Substitutions in a nanobody against an Actinomycetes HMA domain-containing protein

The target is an HMA domain-containing protein from Actinomycetes: MGQIVTVQVEGMDCAACGRRLQKVLGRLDGVGAVEADHATGAVRVRFDAGRVDAEALAQLAAEWVEQAGFTVTGTDIGGKEVRS

The starting nanobody, numbered sequentially along its chain, is: EVQLQASGGGLVQAGGSLRLSCAASGRTASTKLMAWFRQAPGKEREFVTAIFLIGGTTSYTDSVKGRFTISRDNAKNTVYLEMNSLKPEDTAVYYCATRDRRNVAPIKNPNNYAYWGQGTQVTVSS

This is the structural model for those sequences.
């Protein structure tokens, strides 16, 4: 199971906004999958914990979200994905 | 392009305290993380602690948790390491290090840091 960083985002009002953030964040090194949910504002970034430090990724991802024109309202570092 | 100056080392009795400083100059806007490593004679350089300069999130190796505190003064581009309850096992040369803000590699591996200060000796006598 990979680890997850969740970035909470304001201004992601539509599916196209979410898809744009998925594309942007998918370019980060060591990131596997990005799931953006425009209904909740949550952007979930899955990464390889063996190659990436979670806090460093959380900060860089938040930076890239803001550079893309959205507002970050929080970040959360989950351990392994526990939803199953 | 980032220069680091570590200072504040010295000789102290077990149970004592020291405060180390690491001042950064040059292209400091390109760095978001400062770490302290230490190296005892005959041993590898090991991770001690780090602080993310934005947000202030910290990480500590287990052997120093509760005794060492890392902090930052972003206005002075300086990071401090307050060392309390010092033990002879803490005797080492302490180095501060940083890296480019886009580097997201594991923070406890010294090979993932590009910029290093000169060491400052900490000696803890029994």
């Amino acid at each position: 199971m990979g680890q997850i960083v969740t970035v909470q985002v304001e201004g992601m009002d539509c599916a196209a906004c979410g898809r744009r953030l998925q594309k942007v964040l998918g370019r980060l090194d060591g990131v596997g999958a990005v799931e953006a949910d425009h209904a909740t504002g949550a952007v979930r970034v899955r990464f390889d914990a063996g190659r990436v430090d979670a806090e460093a990724l959380a900060q860089l991802a938040a930076e890239w979200v803001e550079q893309a024109g959205f507002t970050v309202t929080g970040t959360d570092i989950g351990g392994k994905e526990v939803r199953s | 392009e980032v220069q680091l100056q570590a200072s504040g080392g010295g000789l102290v009795q077990a149970g004592g305290s020291l405060r180390l400083s690491c001042a950064a100059s040059g292209r400091t806007a390109s760095t978001k993380l400062m770490a302290w490593f230490r190296q005892a004679p005959g041993k590898e350089r090991e991770f001690v602690t780090a602080i993310f300069l934005i947000g202030g999130t910290t990480s500590y190796t287990d052997s120093v948790k509760g005794r060492f505190t890392i902090s930052r003064d972003n206005a002075k581009n300086t990071v401090y390491l307050e060392m309390n309850s010092l033990k002879p096992e803490d005797t080492a040369v302490y180095y501060c290090a940083t890296r480019d803000r886009r580097n997201v590699a594991p923070i406890k591996n010294p090979n993932n840091y590009a910029y290093w200060g000169q060491g400052t000796q900490v000696t803890v006598s029994s």

Every structure and outcome here is a computed prediction, and none is an experimental measurement.

The first variant changes the binder's phenylalanine 52 to tyrosine, in CDR2, and predicted binding is reduced. Phe52 rests against the target's Glu55, Ala56 and Gln59. Tyrosine hydrogen-bonds to target Asp53 and keeps Glu55, but leaves Ala56 and Gln59, while binder Thr57 loses its hydrogen bond to Glu55. The new bond apparently fails to repay these losses, so the starting design remains the template, the best design so far.

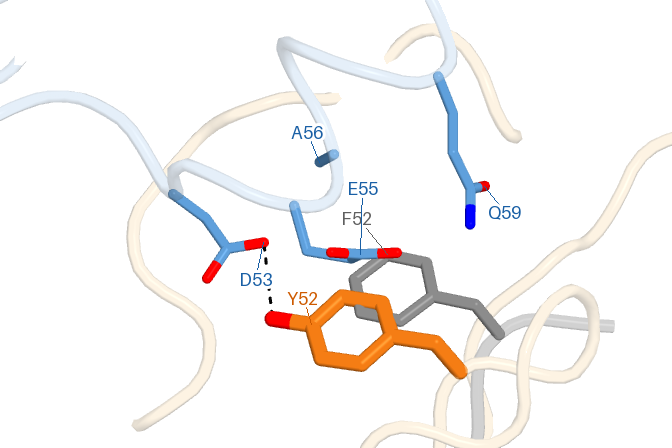
Phenylalanine 52 (gray) to tyrosine (orange), with target Asp53, Glu55, Ala56 and Gln59 in blue. These views use one predicted model apiece and draw its polar contacts as dashes; only those that persist from model to model count as bonds in the text.

Changing arginine 102 to methionine, in CDR3, is predicted to weaken binding greatly. Arg102 only grazes target Leu60, and the variant cannot be placed reliably on the target. So faint a contact does not explain the loss, though removing a positive charge near a largely acidic surface may matter.

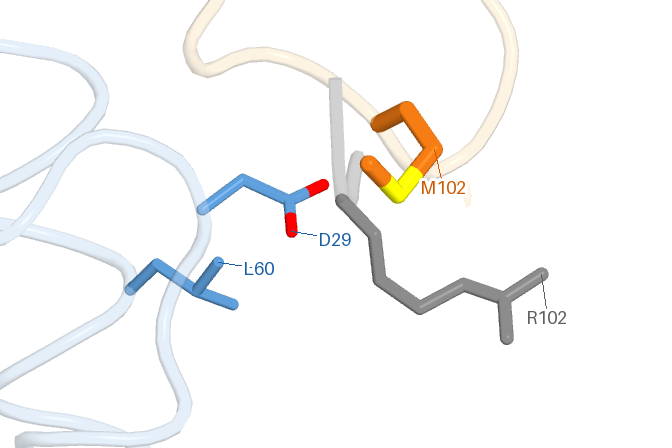
Arginine 102 to methionine, overlaid on the template's pose, with target Asp29 and Leu60.

With isoleucine 54 to leucine and valine 104 to phenylalanine, predicted binding is much weaker. In the template, binder Ile54 hydrogen-bonds through its backbone to target Gln59. Binder Val104 nestles against the target's Val52, Ala56 and Leu60 and forms a backbone-to-backbone hydrogen bond with Asp53. The variant has no dependable pose. A ring may crowd this hydrophobic patch, but either substitution could be responsible.

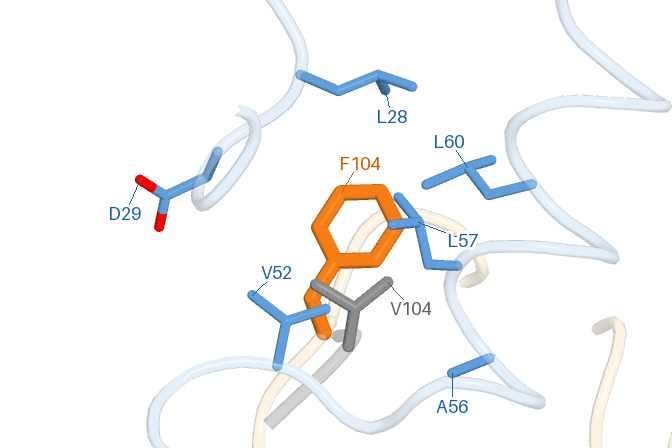
Valine 104 to phenylalanine, among target Leu28, Val52, Ala56, Leu57 and Leu60.

Isoleucine 54 to threonine, together with proline 106 to aspartate, is predicted to be very damaging. Binder Pro106 lies against target Arg51, and the variant's position is uncertain. Aspartate might suit that arginine, but it also frees the loop's backbone and brings negative charge near target Asp53. Its effect cannot be separated from that of the threonine.

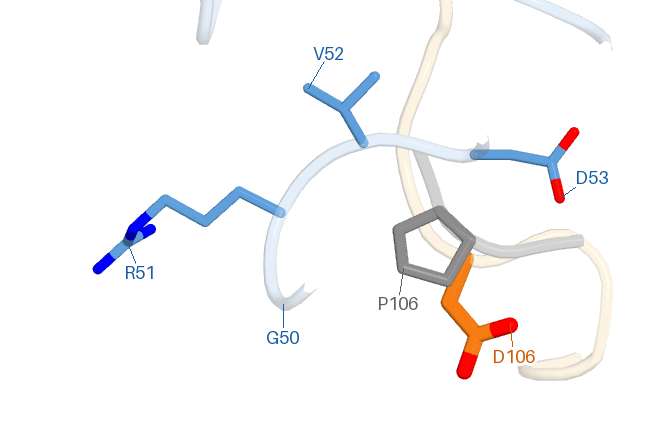
Proline 106 to aspartate, overlaid on the template's pose, with target Arg51, Val52 and Asp53.

A variant with lysine 32 to glycine, in CDR1, and isoleucine 54 to serine is predicted to bind far more weakly. Lys32 only brushes target Glu63, and Ile54 bonds to Gln59 through its backbone, which serine also has. Yet no convincing complex emerges. Lost charge or altered loop shape could be the cause.

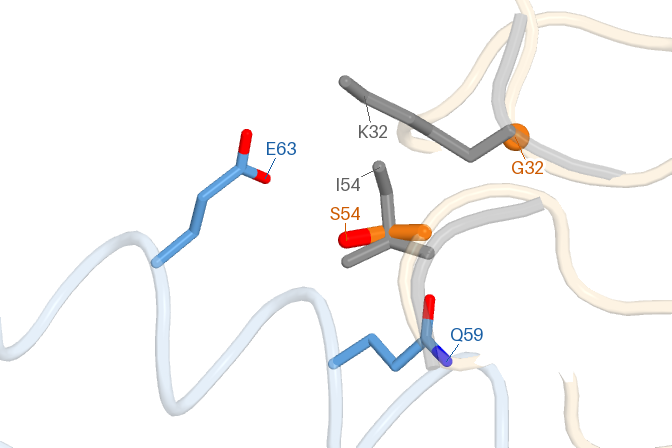
Lysine 32 to glycine and isoleucine 54 to serine, overlaid on the template's pose, with target Gln59 and Glu63.

For phenylalanine 52 to serine, predicted binding is sharply reduced. Serine is too small to cover target Glu55, Ala56 and Gln59 as the ring does, and the binder finds no settled position. This single substitution suggests that the ring's broad contact matters.

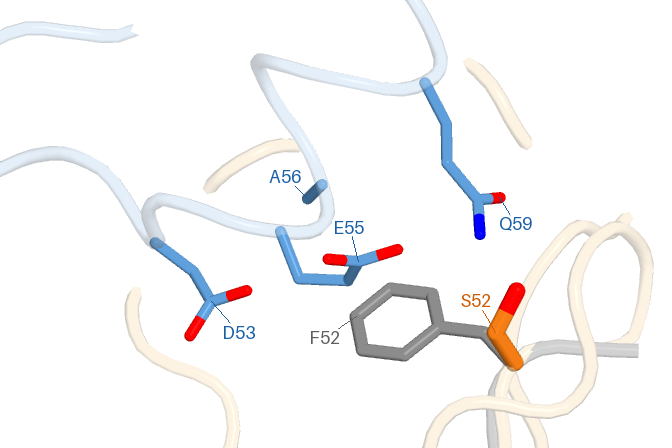
Phenylalanine 52 to serine, overlaid on the template's pose, with target Glu55, Ala56 and Gln59.

Valine 104 to glycine is predicted to weaken binding severely. It removes the side chain that meets the target's Val52, Ala56 and Leu60, and leaves the pose unresolved. Glycine could still make the backbone bond to Asp53, so the patch probably needs filling, or the loop needs a less flexible residue.

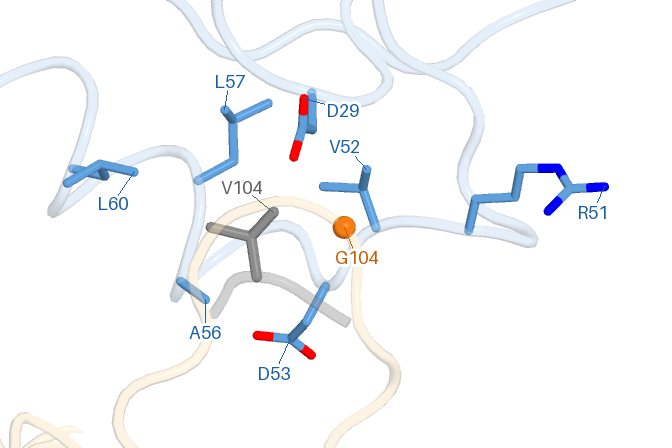
Valine 104 to glycine, overlaid on the template's pose, with target Val52, Asp53, Ala56 and Leu60.

When phenylalanine 52 goes to aspartate, predicted binding is much weaker. The ring's packing on target Glu55, Ala56 and Gln59 gives way to an uncertain placement. A carboxylate near target Asp53 and Glu55 should be repelled, although the serine variant suggests that losing the ring is enough.

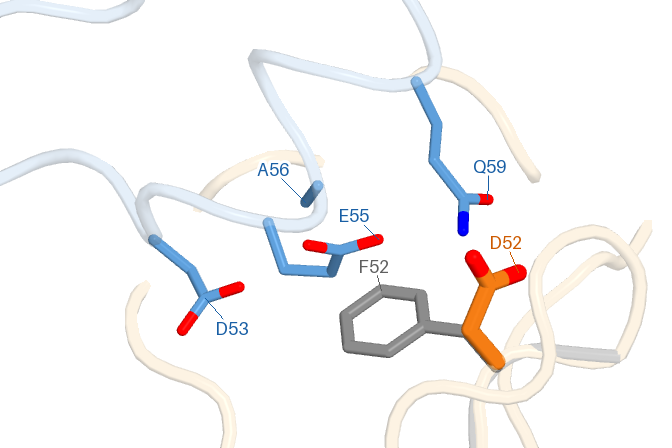
Phenylalanine 52 to aspartate, overlaid on the template's pose, with target Asp53, Glu55 and Ala56.

Alanine 105 to arginine, in CDR3, is predicted to strengthen binding. Alanine makes only glancing contact with target Arg51 and Asp53, whereas the long arginine reaches target Asp29 and forms a salt bridge. It also approaches the like charge of Arg51, but the attraction seems to outweigh that cost. This variant becomes the template.

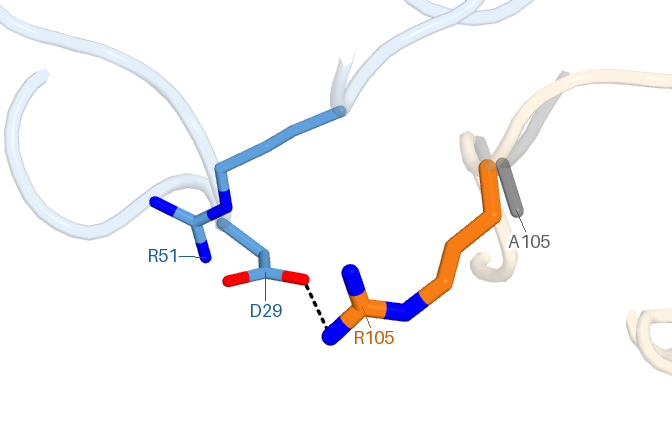
Alanine 105 to arginine, with target Asp29 and Arg51.

On this template, phenylalanine 52 to leucine is predicted to be highly damaging. Phe52 here contacts target Glu55 and Ala56, and the leucine variant has no reliable placement. Hydrophobicity alone appears insufficient, and the size and flatness of the ring probably count.

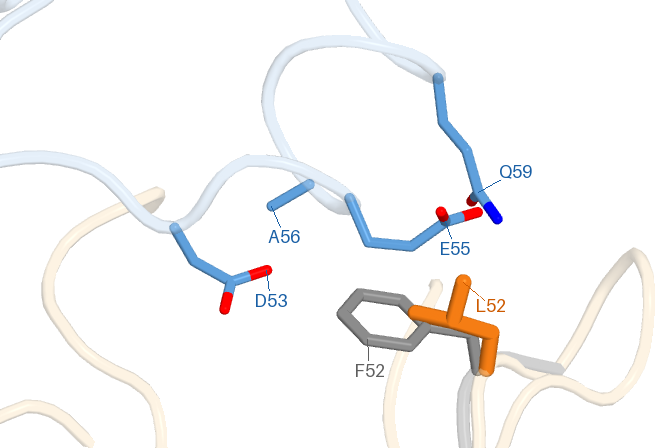
Phenylalanine 52 to leucine, overlaid on the template's pose, with target Glu55, Ala56 and Gln59.

Combining isoleucine 54 to arginine with valine 104 to tyrosine leaves predicted binding greatly reduced. The template's backbone bond to target Gln59 and its packing on target Val52, Ala56 and Leu60 are replaced by no well-defined interface. Crowding at binder position 104 is again plausible, and again confounded by a change at 54.

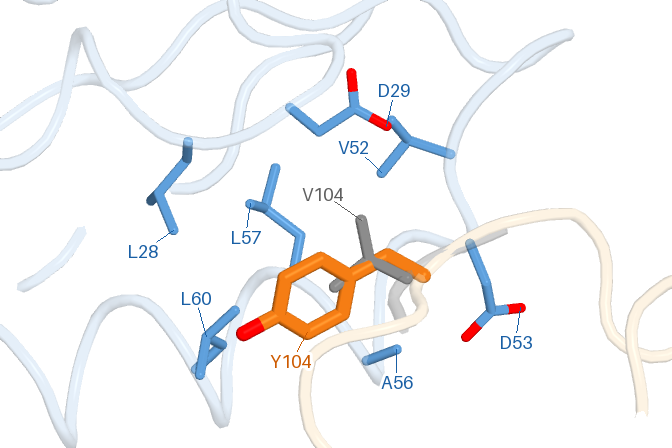
Valine 104 to tyrosine, overlaid on the template's pose, with target Leu28, Val52, Ala56 and Leu60.

Phenylalanine 52 to tyrosine, now alongside Arg105, is predicted to bind more weakly. Tyrosine keeps target Glu55 and Ala56, adds Gln59 and hydrogen-bonds to Asp53, while binder Arg101 gains packing on Glu63. These contacts do not explain the decline. A cost of burying the hydroxyl would fit both tyrosine variants.

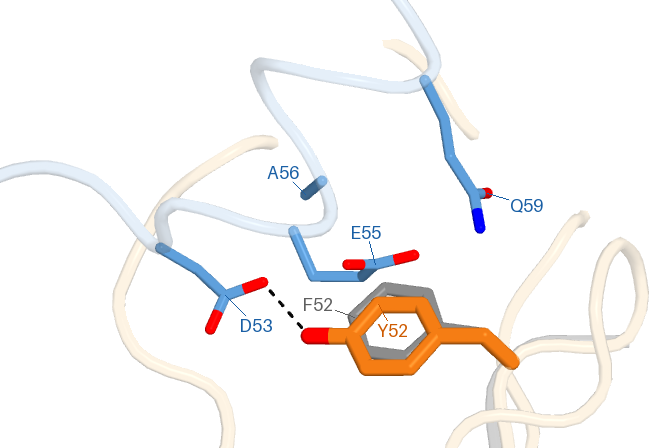
Phenylalanine 52 to tyrosine, with target Asp53, Glu55, Ala56 and Gln59.

With arginine 101 to serine and valine 104 to threonine, predicted binding is improved. Position 101 trades a salt bridge with target Glu63 for a backbone hydrogen bond to Trp64. Threonine, shaped much like valine, keeps target Val52 and the backbone bond to Asp53. It exchanges Ala56 and Leu60 for Leu28, and its hydroxyl bonds to the backbone of Asp29.

The whole binder also shifts. Its Lys32 now lies against target Trp64 and Gln67 and hydrogen-bonds to the latter. Its Phe52 moves from Glu55 and Ala56 to Gln59, Leu60 and Glu63, and its Ile54 loses the bond to Gln59. The gain may come from this new seating, and neither substitution can be credited alone. Both pass into the template.

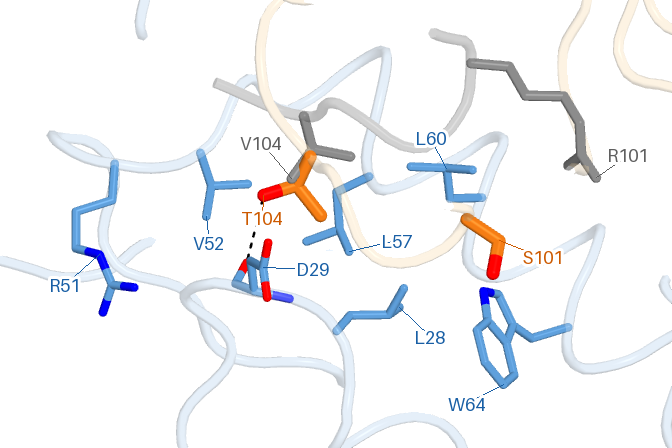
Arginine 101 to serine and valine 104 to threonine, with target Leu28, Asp29, Val52 and Trp64.

Phenylalanine 52 to histidine, paired with arginine 102 to proline, is predicted to weaken binding markedly. In the shifted template, Phe52 covers target Gln59, Leu60 and Glu63, while Arg102 rests on Trp64 and bonds backbone to backbone with Asp29. The variant's pose is indeterminate. Histidine is smaller and more polar than phenylalanine, and proline lacks a backbone NH, so either could be at fault.

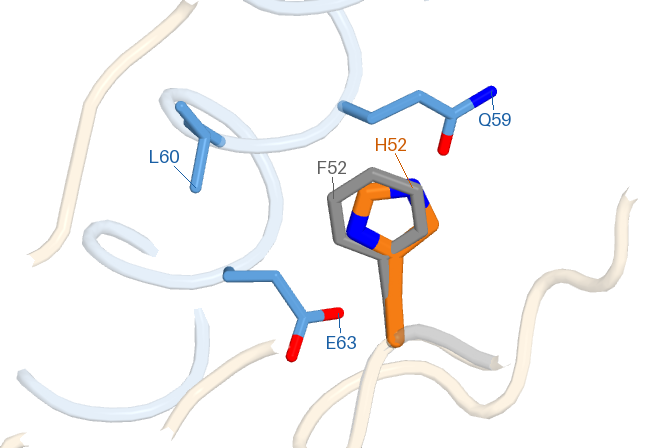
Phenylalanine 52 to histidine, overlaid on the template's pose, with target Gln59, Leu60 and Glu63.

Predicted binding is far weaker for arginine 99 to valine. This CDR3 arginine merely skims target Ala56 and Leu60, yet without it the binder cannot be positioned with confidence. The contacts offer no explanation, though Arg99 may support the loop or supply useful charge.

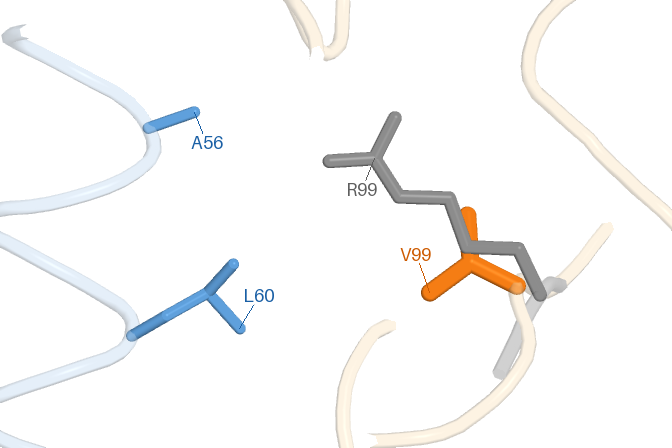
Arginine 99 to valine, overlaid on the template's pose, with target Ala56 and Leu60.

Asparagine 103 to threonine is predicted to be strongly damaging. Asn103 has only marginal contact with target Asp29 and Leu60, which cannot account for the loss of a credible pose. Asparagine adopts turn conformations that branched threonine resists, so loop shape may be the reason.

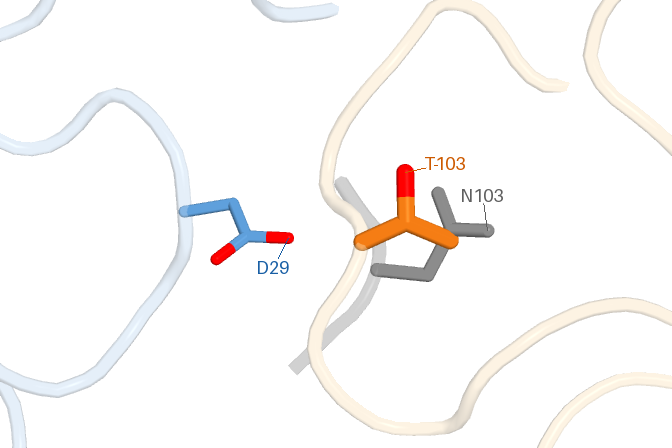
Asparagine 103 to threonine, with target Asp29.

The variant with proline 106 to histidine is predicted to bind more tightly. Both residues sit against target Asp53, so the contacts do not reveal why. A polar ring may suit the carboxylate better, or the loop may relax without proline. The substitution is kept.

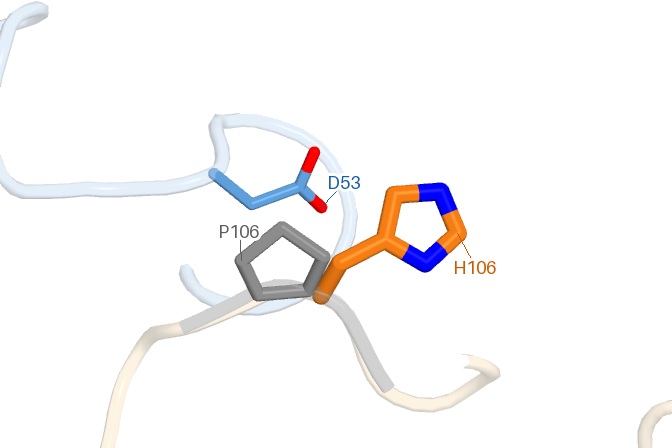
Proline 106 to histidine, with target Asp53.

The best design therefore carries Ser101, Thr104, Arg105 and His106, all in CDR3. Its predicted binding is much stronger than that of the start, although the modelled interface is only moderately certain.

Its sequence is: EVQLQASGGGLVQAGGSLRLSCAASGRTASTKLMAWFRQAPGKEREFVTAIFLIGGTTSYTDSVKGRFTISRDNAKNTVYLEMNSLKPEDTAVYYCATRDSRNTRHIKNPNNYAYWGQGTQVTVSS

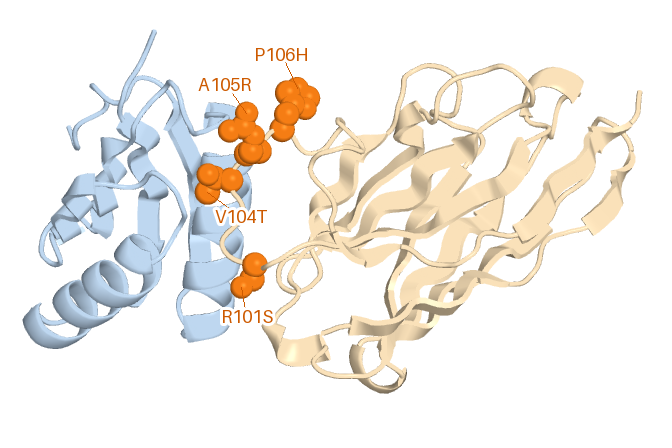
The final complex, with the target pale blue, the binder pale orange and the side chains that differ from the start as orange spheres.

The predictions favor a binder that holds both the target's loops and its helical face. At the loops, binder position 104 suits a compact, branched side chain, with threonine fitting against Leu28 and Val52 and bonding to the backbones of Asp29 and Asp53. Binder Arg102 adds a backbone bond to Asp29, and histidine is preferred to proline at 106, beside Asp53. Arginine is preferred to alanine at 105, though its salt bridge is not among the final design's main contacts.

On the helical face, the predictions favor phenylalanine at binder position 52, against target Gln59 and Glu63, with Thr57 also on Gln59. Binder Ile54 and Gly55 make backbone hydrogen bonds to Glu63, Ser101 makes one to Trp64, and the long, polar Lys32 meets Trp64 and Gln67.

The predictions disfavor small, acidic, aliphatic or hydroxyl-bearing replacements for binder Phe52, and glycine at 104. Large rings at 104 and changes at 54 are suspect, but appear only in combination with other substitutions. Arg99, Arg102 and Asn103 are best left in place, since replacing each is predicted to be costly even when it makes little contact with the target.